Researcher: The target is YigI, a medium/long-chain acyl-CoA thioesterase from Burkholderiales. The site is a stretch of its strands and neighbouring loops, and the binder is a 93-residue minibinder.

Target: MSSLRLNKEALQAIVDRSSFNRWLGMKVDEVLEDSVRLRITWRDELISSPERQSIHGGVIAALIDCAADYVIAAHLGHAVPTIDLHIDYHRVARPGDLVAEAGITHLGSTMGVATARVTDAQGKLVASGRGLYMAAARPAPATSGPSR

Starting binder: MIVFATRPDGVKIDGYVHVTAVVDDDGNLIITLHGTEMNVEDPWNIRRQSATYIRKAADVKTDDEFNALSEELTLKMLKDRGFTDIRLLPTFN

Modelled complex:
């Protein structure tokens, strides 16, 4: 608890600021010192293909990115931009709830690194990933900045 | 793997190197380093580095050997490109 800035309720509020996360039905199950657990409850809109009956890989990617981001956010007090994300898909995800567990690899003044694993309703590993996150504060806008 | 280094122009960077590898039909281990570097004084100024190296897959049999090779190649890529004051934090395993 000593280094956490966000509890479960506060992290859920960050999740809910995104309409995409609300559409996914993303829930924070647990916030611990070095890990977070998120879940998405199954629904038909998550299907990639009716023929294959598999969950869309983009849904799994979003869950990995959120879990990795939010384990960093739990220590910083706010969500941070993704620098890059690498995902390995290990198993086809069949209809059912998905659970992501994320942990911090490194958190410095400029960059955070976190990993996440996604399991299906039977506890099988379907994907794993690693993200890099901008831990430095966003620079103040100039009078006419080239981008935002 | 986490990287701390100084560019040839003197800029200090924080970075990360992701390593991928495939074995081809001839038994070559093809190793690609994917680097991201952030200027510590201007962290939103991000650069990418990439390099590919080839070894014999038969010479790299364990995870420990692969991790050691990955560190060696990361140092080589950075030194060849003029980086100094290089410090690597190893990957967790």
């Amino acid at each position: 608890m000593s280094s956490l800035r966000l509890n479960k309720e506060a992290l859920q509020a960050i999740v809910d600021r995104s309409s995409f996360n609300r559409w996914l039905g993303m829930k924070v199950d647990e916030v611990l010192e070095d890990s977070v657990r998120l879940r998405i409850t199954w629904r038909d809109e998550l299907i990639s293909s009716p023929e294959r009956q598999s969950i869309h890989g983009g849904v799994i990617a979003a869950l990995i990115d959120c879990a990795a981001d939010y384990v960093i956010a739990a220590h910083l007090g706010h969500a941070v931009p993704t620098i890059d994300l690498h995902i390995d898909y290990h198993r086809v995800a069949r209809p059912g709830d998905l659970v992501a567990e994320a942990g911090i690899t490194h958190l410095g003044s400029t960059m955070g690194v976190a990993t996440a694993r996604v399991t299906d309703a039977q506890g099988k590993l379907v994907a794993s990933g690693r993200g890099l996150y901008m831990a430095a504060a966003r620079p103040a806008p100039a009078t006419s900045g080239p981008s935002r | 793997m986490i990287v701390f280094a100084t560019r040839p122009d003197g800029v200090k960077i924080d970075g990360y190197v992701h390593v991928t590898a495939v074995v081809d039909d001839d038994g070559n281990l093809i190793i690609t380093l994917h680097g991201t570097e952030m200027n510590v004084e201007d962290p939103w100024n991000i650069r990418r580095q990439s390099a590919t190296y080839i070894r014999k897959a038969a010479d790299v049999k364990t995870d420990d050997e692969f991790n050691a090779l990955s560190e060696e190649l990361t140092l080589k890529m950075l030194k060849d490109r003029g980086f100094t004051d290089i410090r690597l934090l190893p990957t967790f395993n």

How do they meet?

Modeller: Binder strands lie against the target's strands, including D84, M111, R130 and L132, while a binder loop carrying P43 and W44 meets the target from M134 to P139. All structures and effects on binding here are a model's predictions, not measurements. Each round is compared with the parent sequence, the best design so far.

Researcher: Is the D14I, G15V variant a stronger binder?

Modeller: No, it is predicted to be far weaker, with no reliable placement on the target. Isoleucine cannot make D14's hydrogen bond to target T110, and valine may crowd glycine's spot near target M111. Either could be responsible.

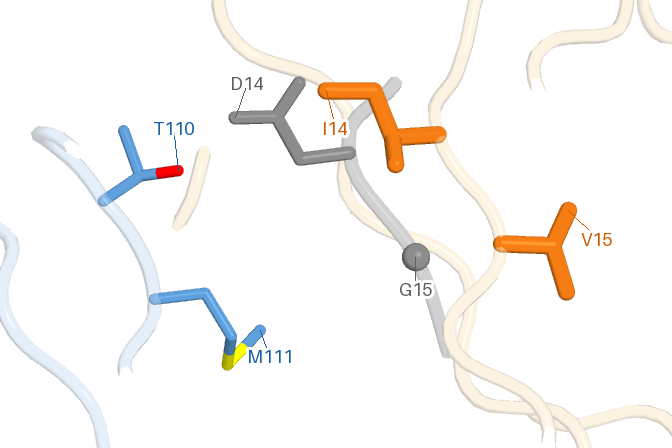
D14I and G15V by target T110 and M111, with old side chains gray, new ones orange and target residues blue. These views use one predicted model apiece and draw its polar contacts as dashes; the text counts only contacts that most of the models share.

Researcher: Up, down, or flat: binding after F4Y?

Modeller: Flat, by prediction. Both rings only graze target H106, so the added hydroxyl seems to have little to do.

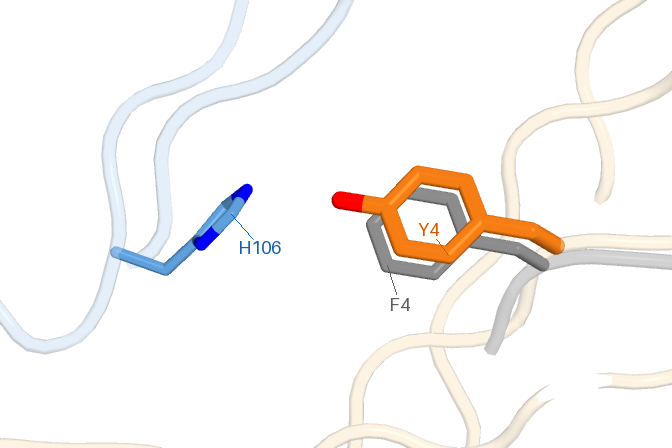
F4Y beside target H106.

Researcher: In the model, do V40T and P43W tighten or loosen the complex?

Modeller: They loosen the modelled complex. Binder position 40 brushes target T110 either way. W43 trades proline's contacts with target T110 and A136 for P81 and P139, while binder W44 loses target M134, R138 and its hydrogen bond to the A137 backbone. The two tryptophans may compete for space.

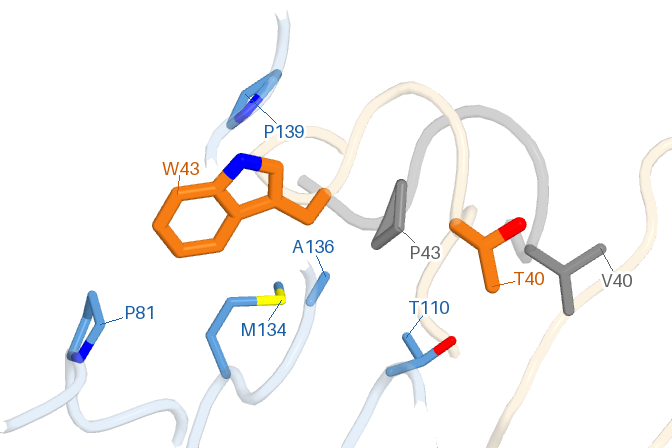
P43W and V40T with target P81, T110, M134, A136 and P139.

Researcher: Before I order Y16F with P43L, do they hurt binding?

Modeller: Yes, predicted binding suffers. F16 keeps tyrosine's packing against target M111, V113, R130 and L132. L43 loses target T110, and binder W44 again lets go of target A137 and R138, which casts suspicion on the loop mutation.

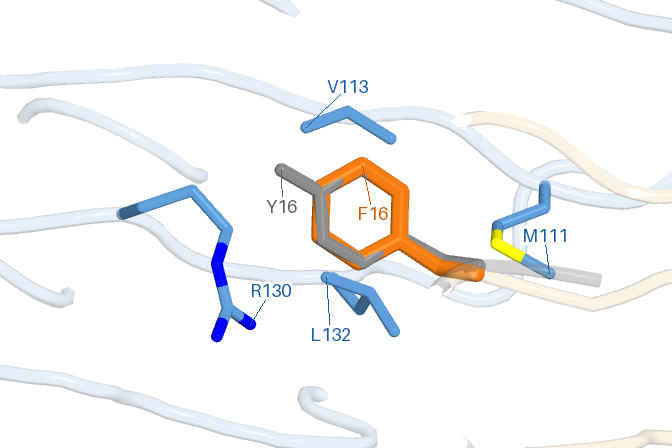
Y16F against target M111, V113, R130 and L132.

Researcher: Evaluate the effect of D14E and Y16S on affinity.

Modeller: There is no discernible effect on computed affinity. The longer E14 still hydrogen-bonds to target T110 and also reaches H106 and M111. S16 gives up target M111 and V113 but hydrogen-bonds to R130. Gains and losses may cancel.

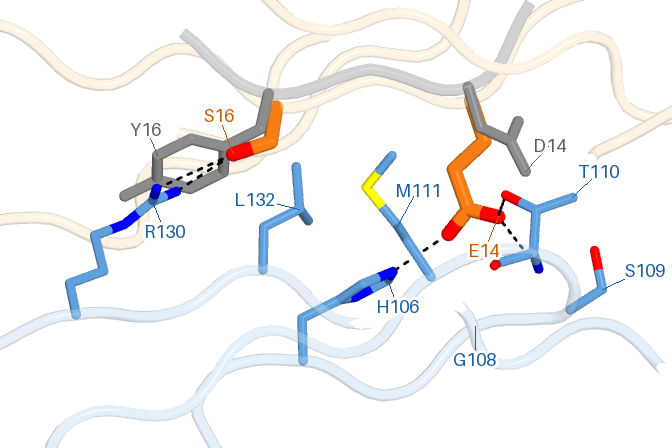
Y16S and D14E with target H106, T110, M111, R130 and L132.

Researcher: Does F92Y make the binder stick better?

Modeller: No, predicted binding stays roughly where it was. Binder F92 only skims target T105 and tyrosine makes no lasting contact, so little seems at stake.

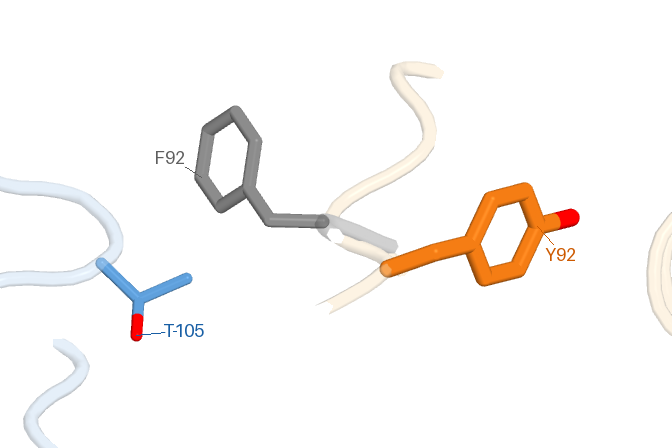
F92Y near target T105.

Researcher: Is the Y16I, W44L variant a stronger binder?

Modeller: No, it is expected to be much weaker, and the model cannot place it confidently. Both aromatic rings go, including W44's broad cover of target P81, M134, R138 and P139. Leucine is smaller and has no side-chain hydrogen-bond donor, though its share of the loss is unknown.

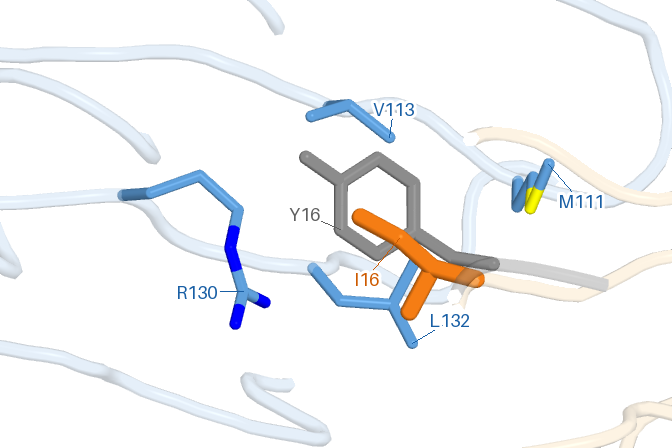
Y16I with target M111, V113, R130 and L132.

Researcher: Up, down, or flat: binding after Y16D?

Modeller: Up, in the prediction. Tyrosine packs against target R130, whereas aspartate forms a salt bridge with it and still touches L132. Binder I2 picks up target M111, which the ring leaves behind. Pairing the charges apparently outweighs the lost packing. Y16D joins the parent sequence.

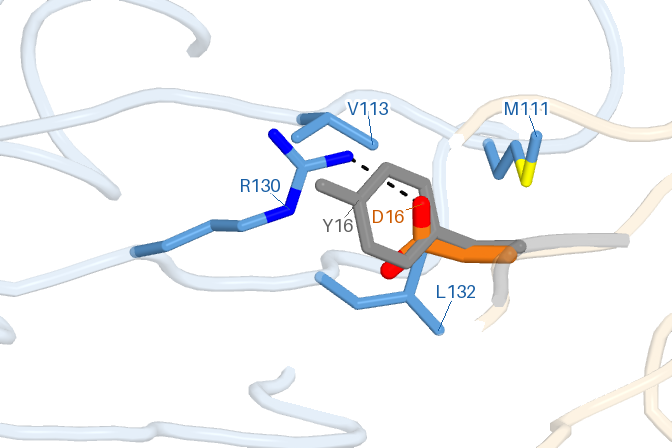
Y16D with target M111, V113, R130 and L132.

Researcher: Do F4M and R48K tighten or loosen the complex?

Modeller: Neither; the modelled complex holds about as well. M4 loses phenylalanine's contact with target H106, but lysine preserves arginine's salt bridge to target D84. Either positive side chain seems to serve.

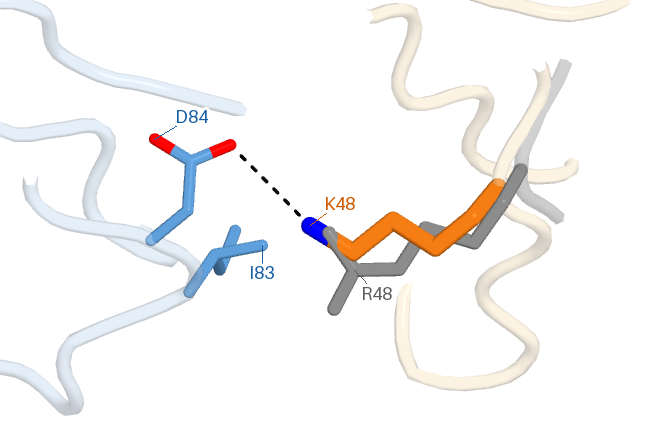
R48K beside target I83 and D84.

Researcher: Before I order F4R with R48H, do they hurt binding?

Modeller: Yes, binding is predicted to suffer. R4 loses target H106, as M4 does. The shorter, mostly neutral H48 drops the salt bridge to target D84, and binder D16 now sits near that like charge. Unbalanced charge is a plausible cause, although binder I2 and D14 also lose packing.

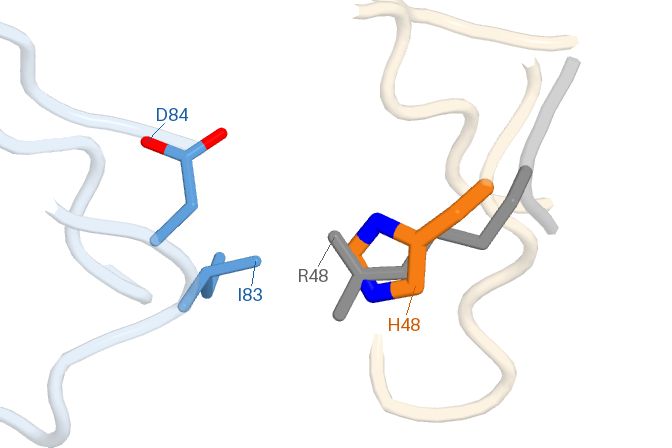
R48H beside target I83 and D84.

Researcher: What do D14Y and H18Q do to affinity?

Modeller: Predicted affinity falls sharply. Y14 packs against target T110 and M111 but lacks aspartate's hydrogen bond to T110. Q18 keeps target H86 and adds R130. Further off, binder W44 loses target A137 and P139, so the binder may be shifting.

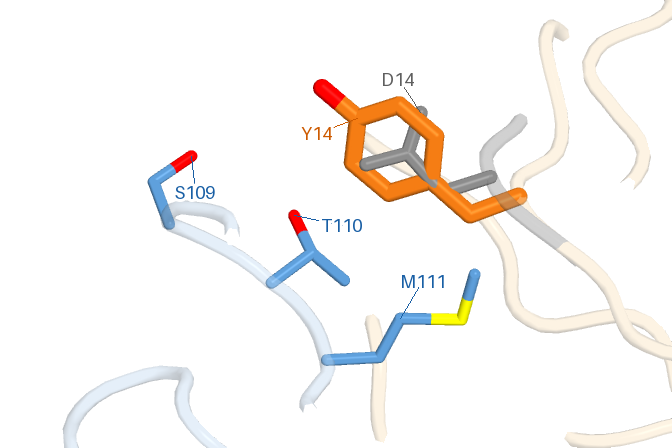
D14Y with target S109, T110 and M111.

Researcher: Do G15V and W44F make the binder stick better?

Modeller: No, predicted binding is far worse, and no convincing pose emerges. Phenylalanine is smaller than tryptophan and cannot donate a side-chain hydrogen bond to the target's A137 backbone. But G15V also appears in the first round's large loss, so either mutation may matter.

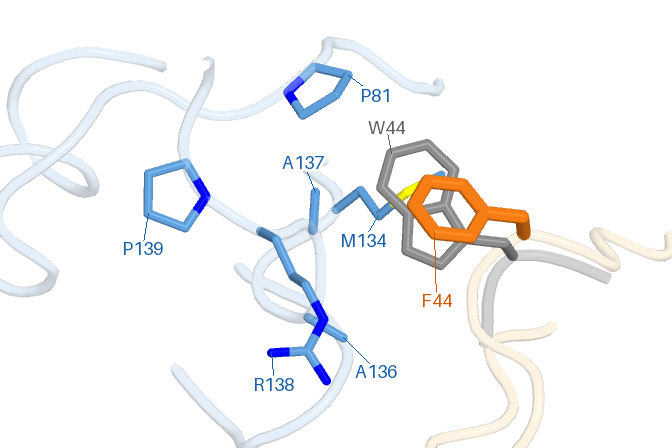
W44F with target P81, M134, A137, R138 and P139.

Researcher: Is the D16P, R48I variant a stronger binder?

Modeller: No, it is modelled as far weaker, with its position uncertain. The pair removes the charges that meet target R130 and D84, and proline may also distort the binder's strand.

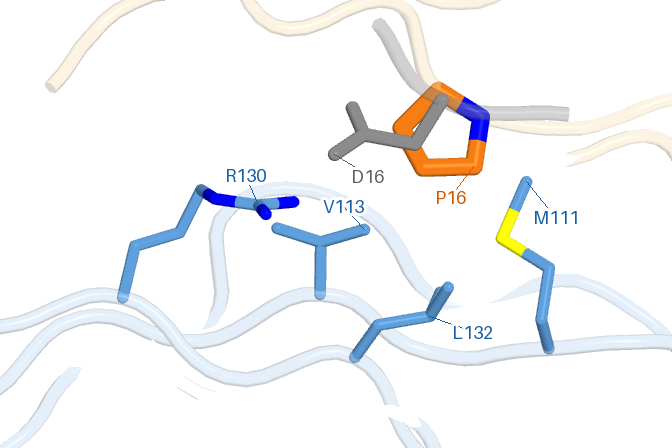
D16P with target M111, V113, R130 and L132.

Researcher: Up, down, or flat: binding after D16Q and P43W?

Modeller: Far down, as computed, with no dependable pose. Neutral glutamine cannot keep the salt bridge to target R130, and tryptophan may crowd proline's place by target T110, M134 and A136. Their effects cannot be separated.

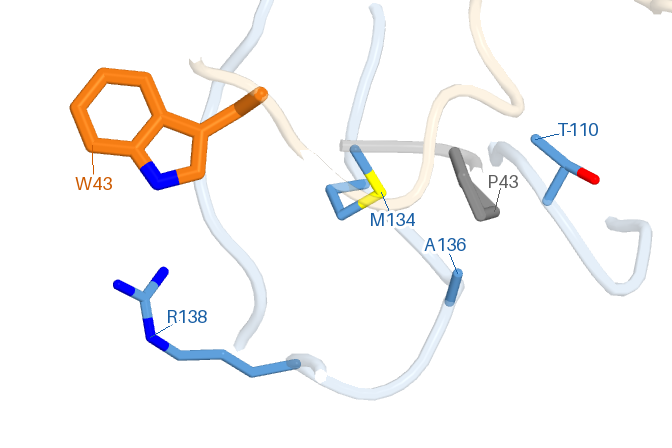
P43W laid onto the earlier design's pose, with target T110, M134, A136 and R138.

Researcher: Do I2T and W44Y tighten or loosen the complex?

Modeller: They loosen the modelled complex greatly. T2 keeps target H106 but loses M111 and V113. Y44 retains only target M134, giving up P81, R138, P139 and the A137 hydrogen bond. Both smaller side chains cover less surface, and both may contribute.

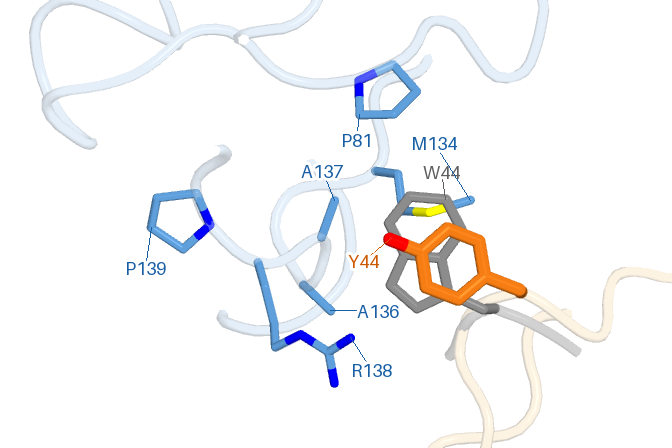
W44Y with target P81, M134, A137, R138 and P139.

Researcher: Before I order P43G, does it hurt binding?

Modeller: Yes, predicted binding suffers badly. Proline rests on target T110, M134 and A136, whereas glycine scarcely reaches M134. Binder W44 again loses target R138 and the A137 hydrogen bond. This mutation comes alone, and with the larger replacements it suggests that proline's rigid ring both fits the surface and positions W44.

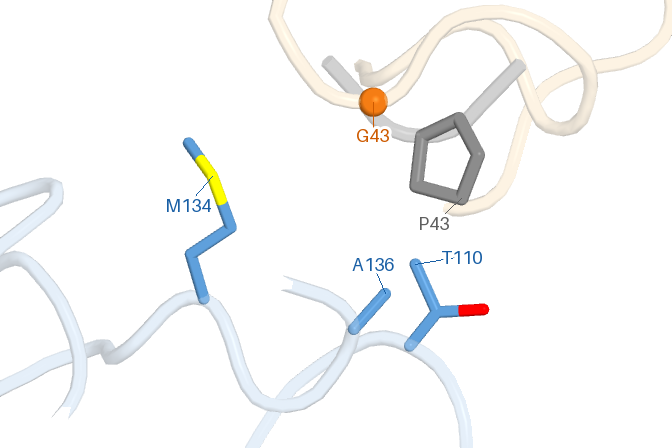
P43G with target T110, M134 and A136.

Researcher: Evaluate the effect of H18Y and P90K on affinity.

Modeller: Predicted affinity increases. The parent sequence's H18 packs against target H86, while the longer tyrosine spans H86 and R130. Binder R48 also regains a hydrogen bond to the target's I83 backbone. Binder position 90 makes no persistent contact before or after, so Y18 is the likelier contributor, though neither mutation is isolated. Both join the parent sequence.

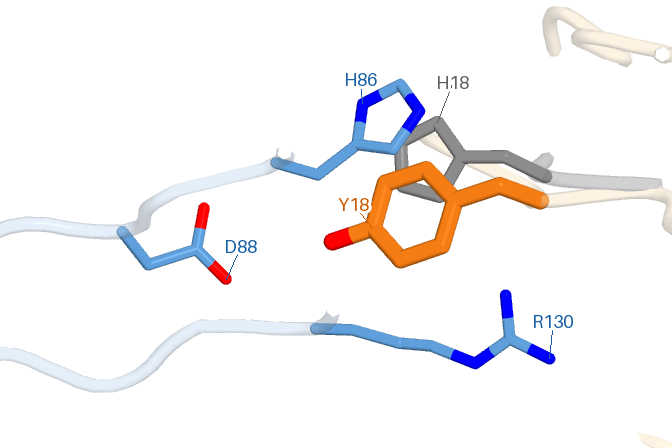
H18Y with target H86, D88 and R130.

Researcher: Do T36V and M38F make the binder stick better?

Modeller: Yes, they improve predicted binding. V36 gives up threonine's hydrogen bond to target D84 but stays on L132. F38 keeps methionine's contacts with target I83, M111 and M134, and swaps T110 for L132. Together they probably suit this hydrophobic patch better, and both are carried forward.

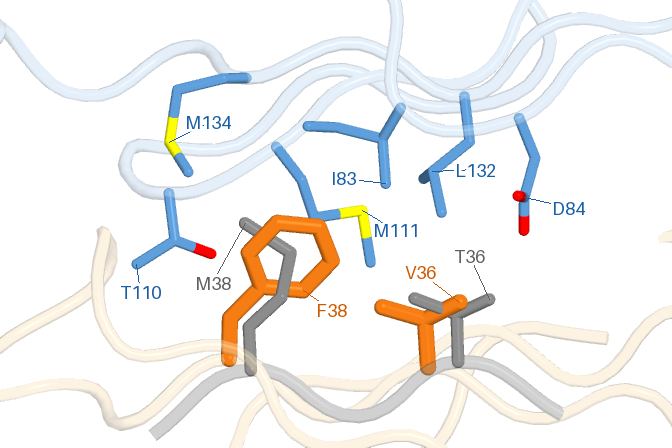
M38F and T36V with target I83, D84, T110, M111, L132 and M134.

Researcher: Which design comes out best overall?

Modeller: The one carrying Y16D, H18Y, T36V, M38F and P90K. It is predicted to bind far better than the start, and the model is confident of its interface.

Final binder: MIVFATRPDGVKIDGDVYVTAVVDDDGNLIITLHGVEFNVEDPWNIRRQSATYIRKAADVKTDDEFNALSEELTLKMLKDRGFTDIRLLKTFN

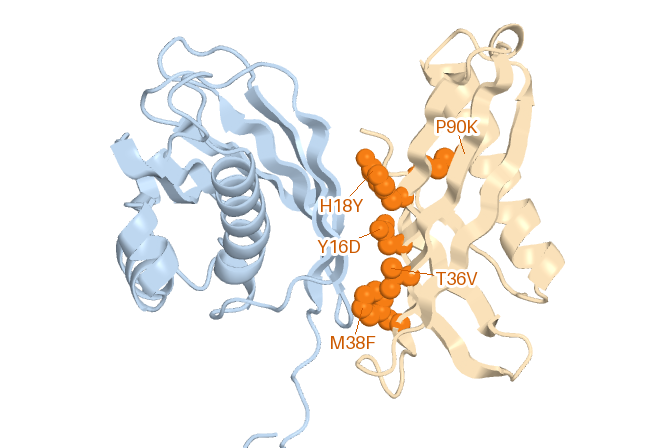
The final complex, with the target pale blue, the binder pale orange and side chains that differ from the start as orange spheres.

Researcher: What does this target want from a binder?

Modeller: The predictions favor hydrophobic packing flanked by paired charges. Binder F38 and V36 cover the patch formed by target I83, M111, L132 and M134, with binder I2 beside M111. Aspartate at binder position 16 meets target R130, and arginine or lysine at 48 meets target D84. Tyrosine at binder position 18 spans target H86 and R130, while aspartate, or perhaps glutamate, at 14 hydrogen-bonds to target T110. In the binder's loop, proline at 43 appears to hold W44 against target P81 and A137 to P139. Binder positions 4 and 92 seem more tolerant.

The predictions argue most directly against replacing binder P43. They also disfavor shrinking W44, putting valine at 15, losing the hydrogen bond at 14 or removing either salt bridge, although those warnings all rest on paired mutations.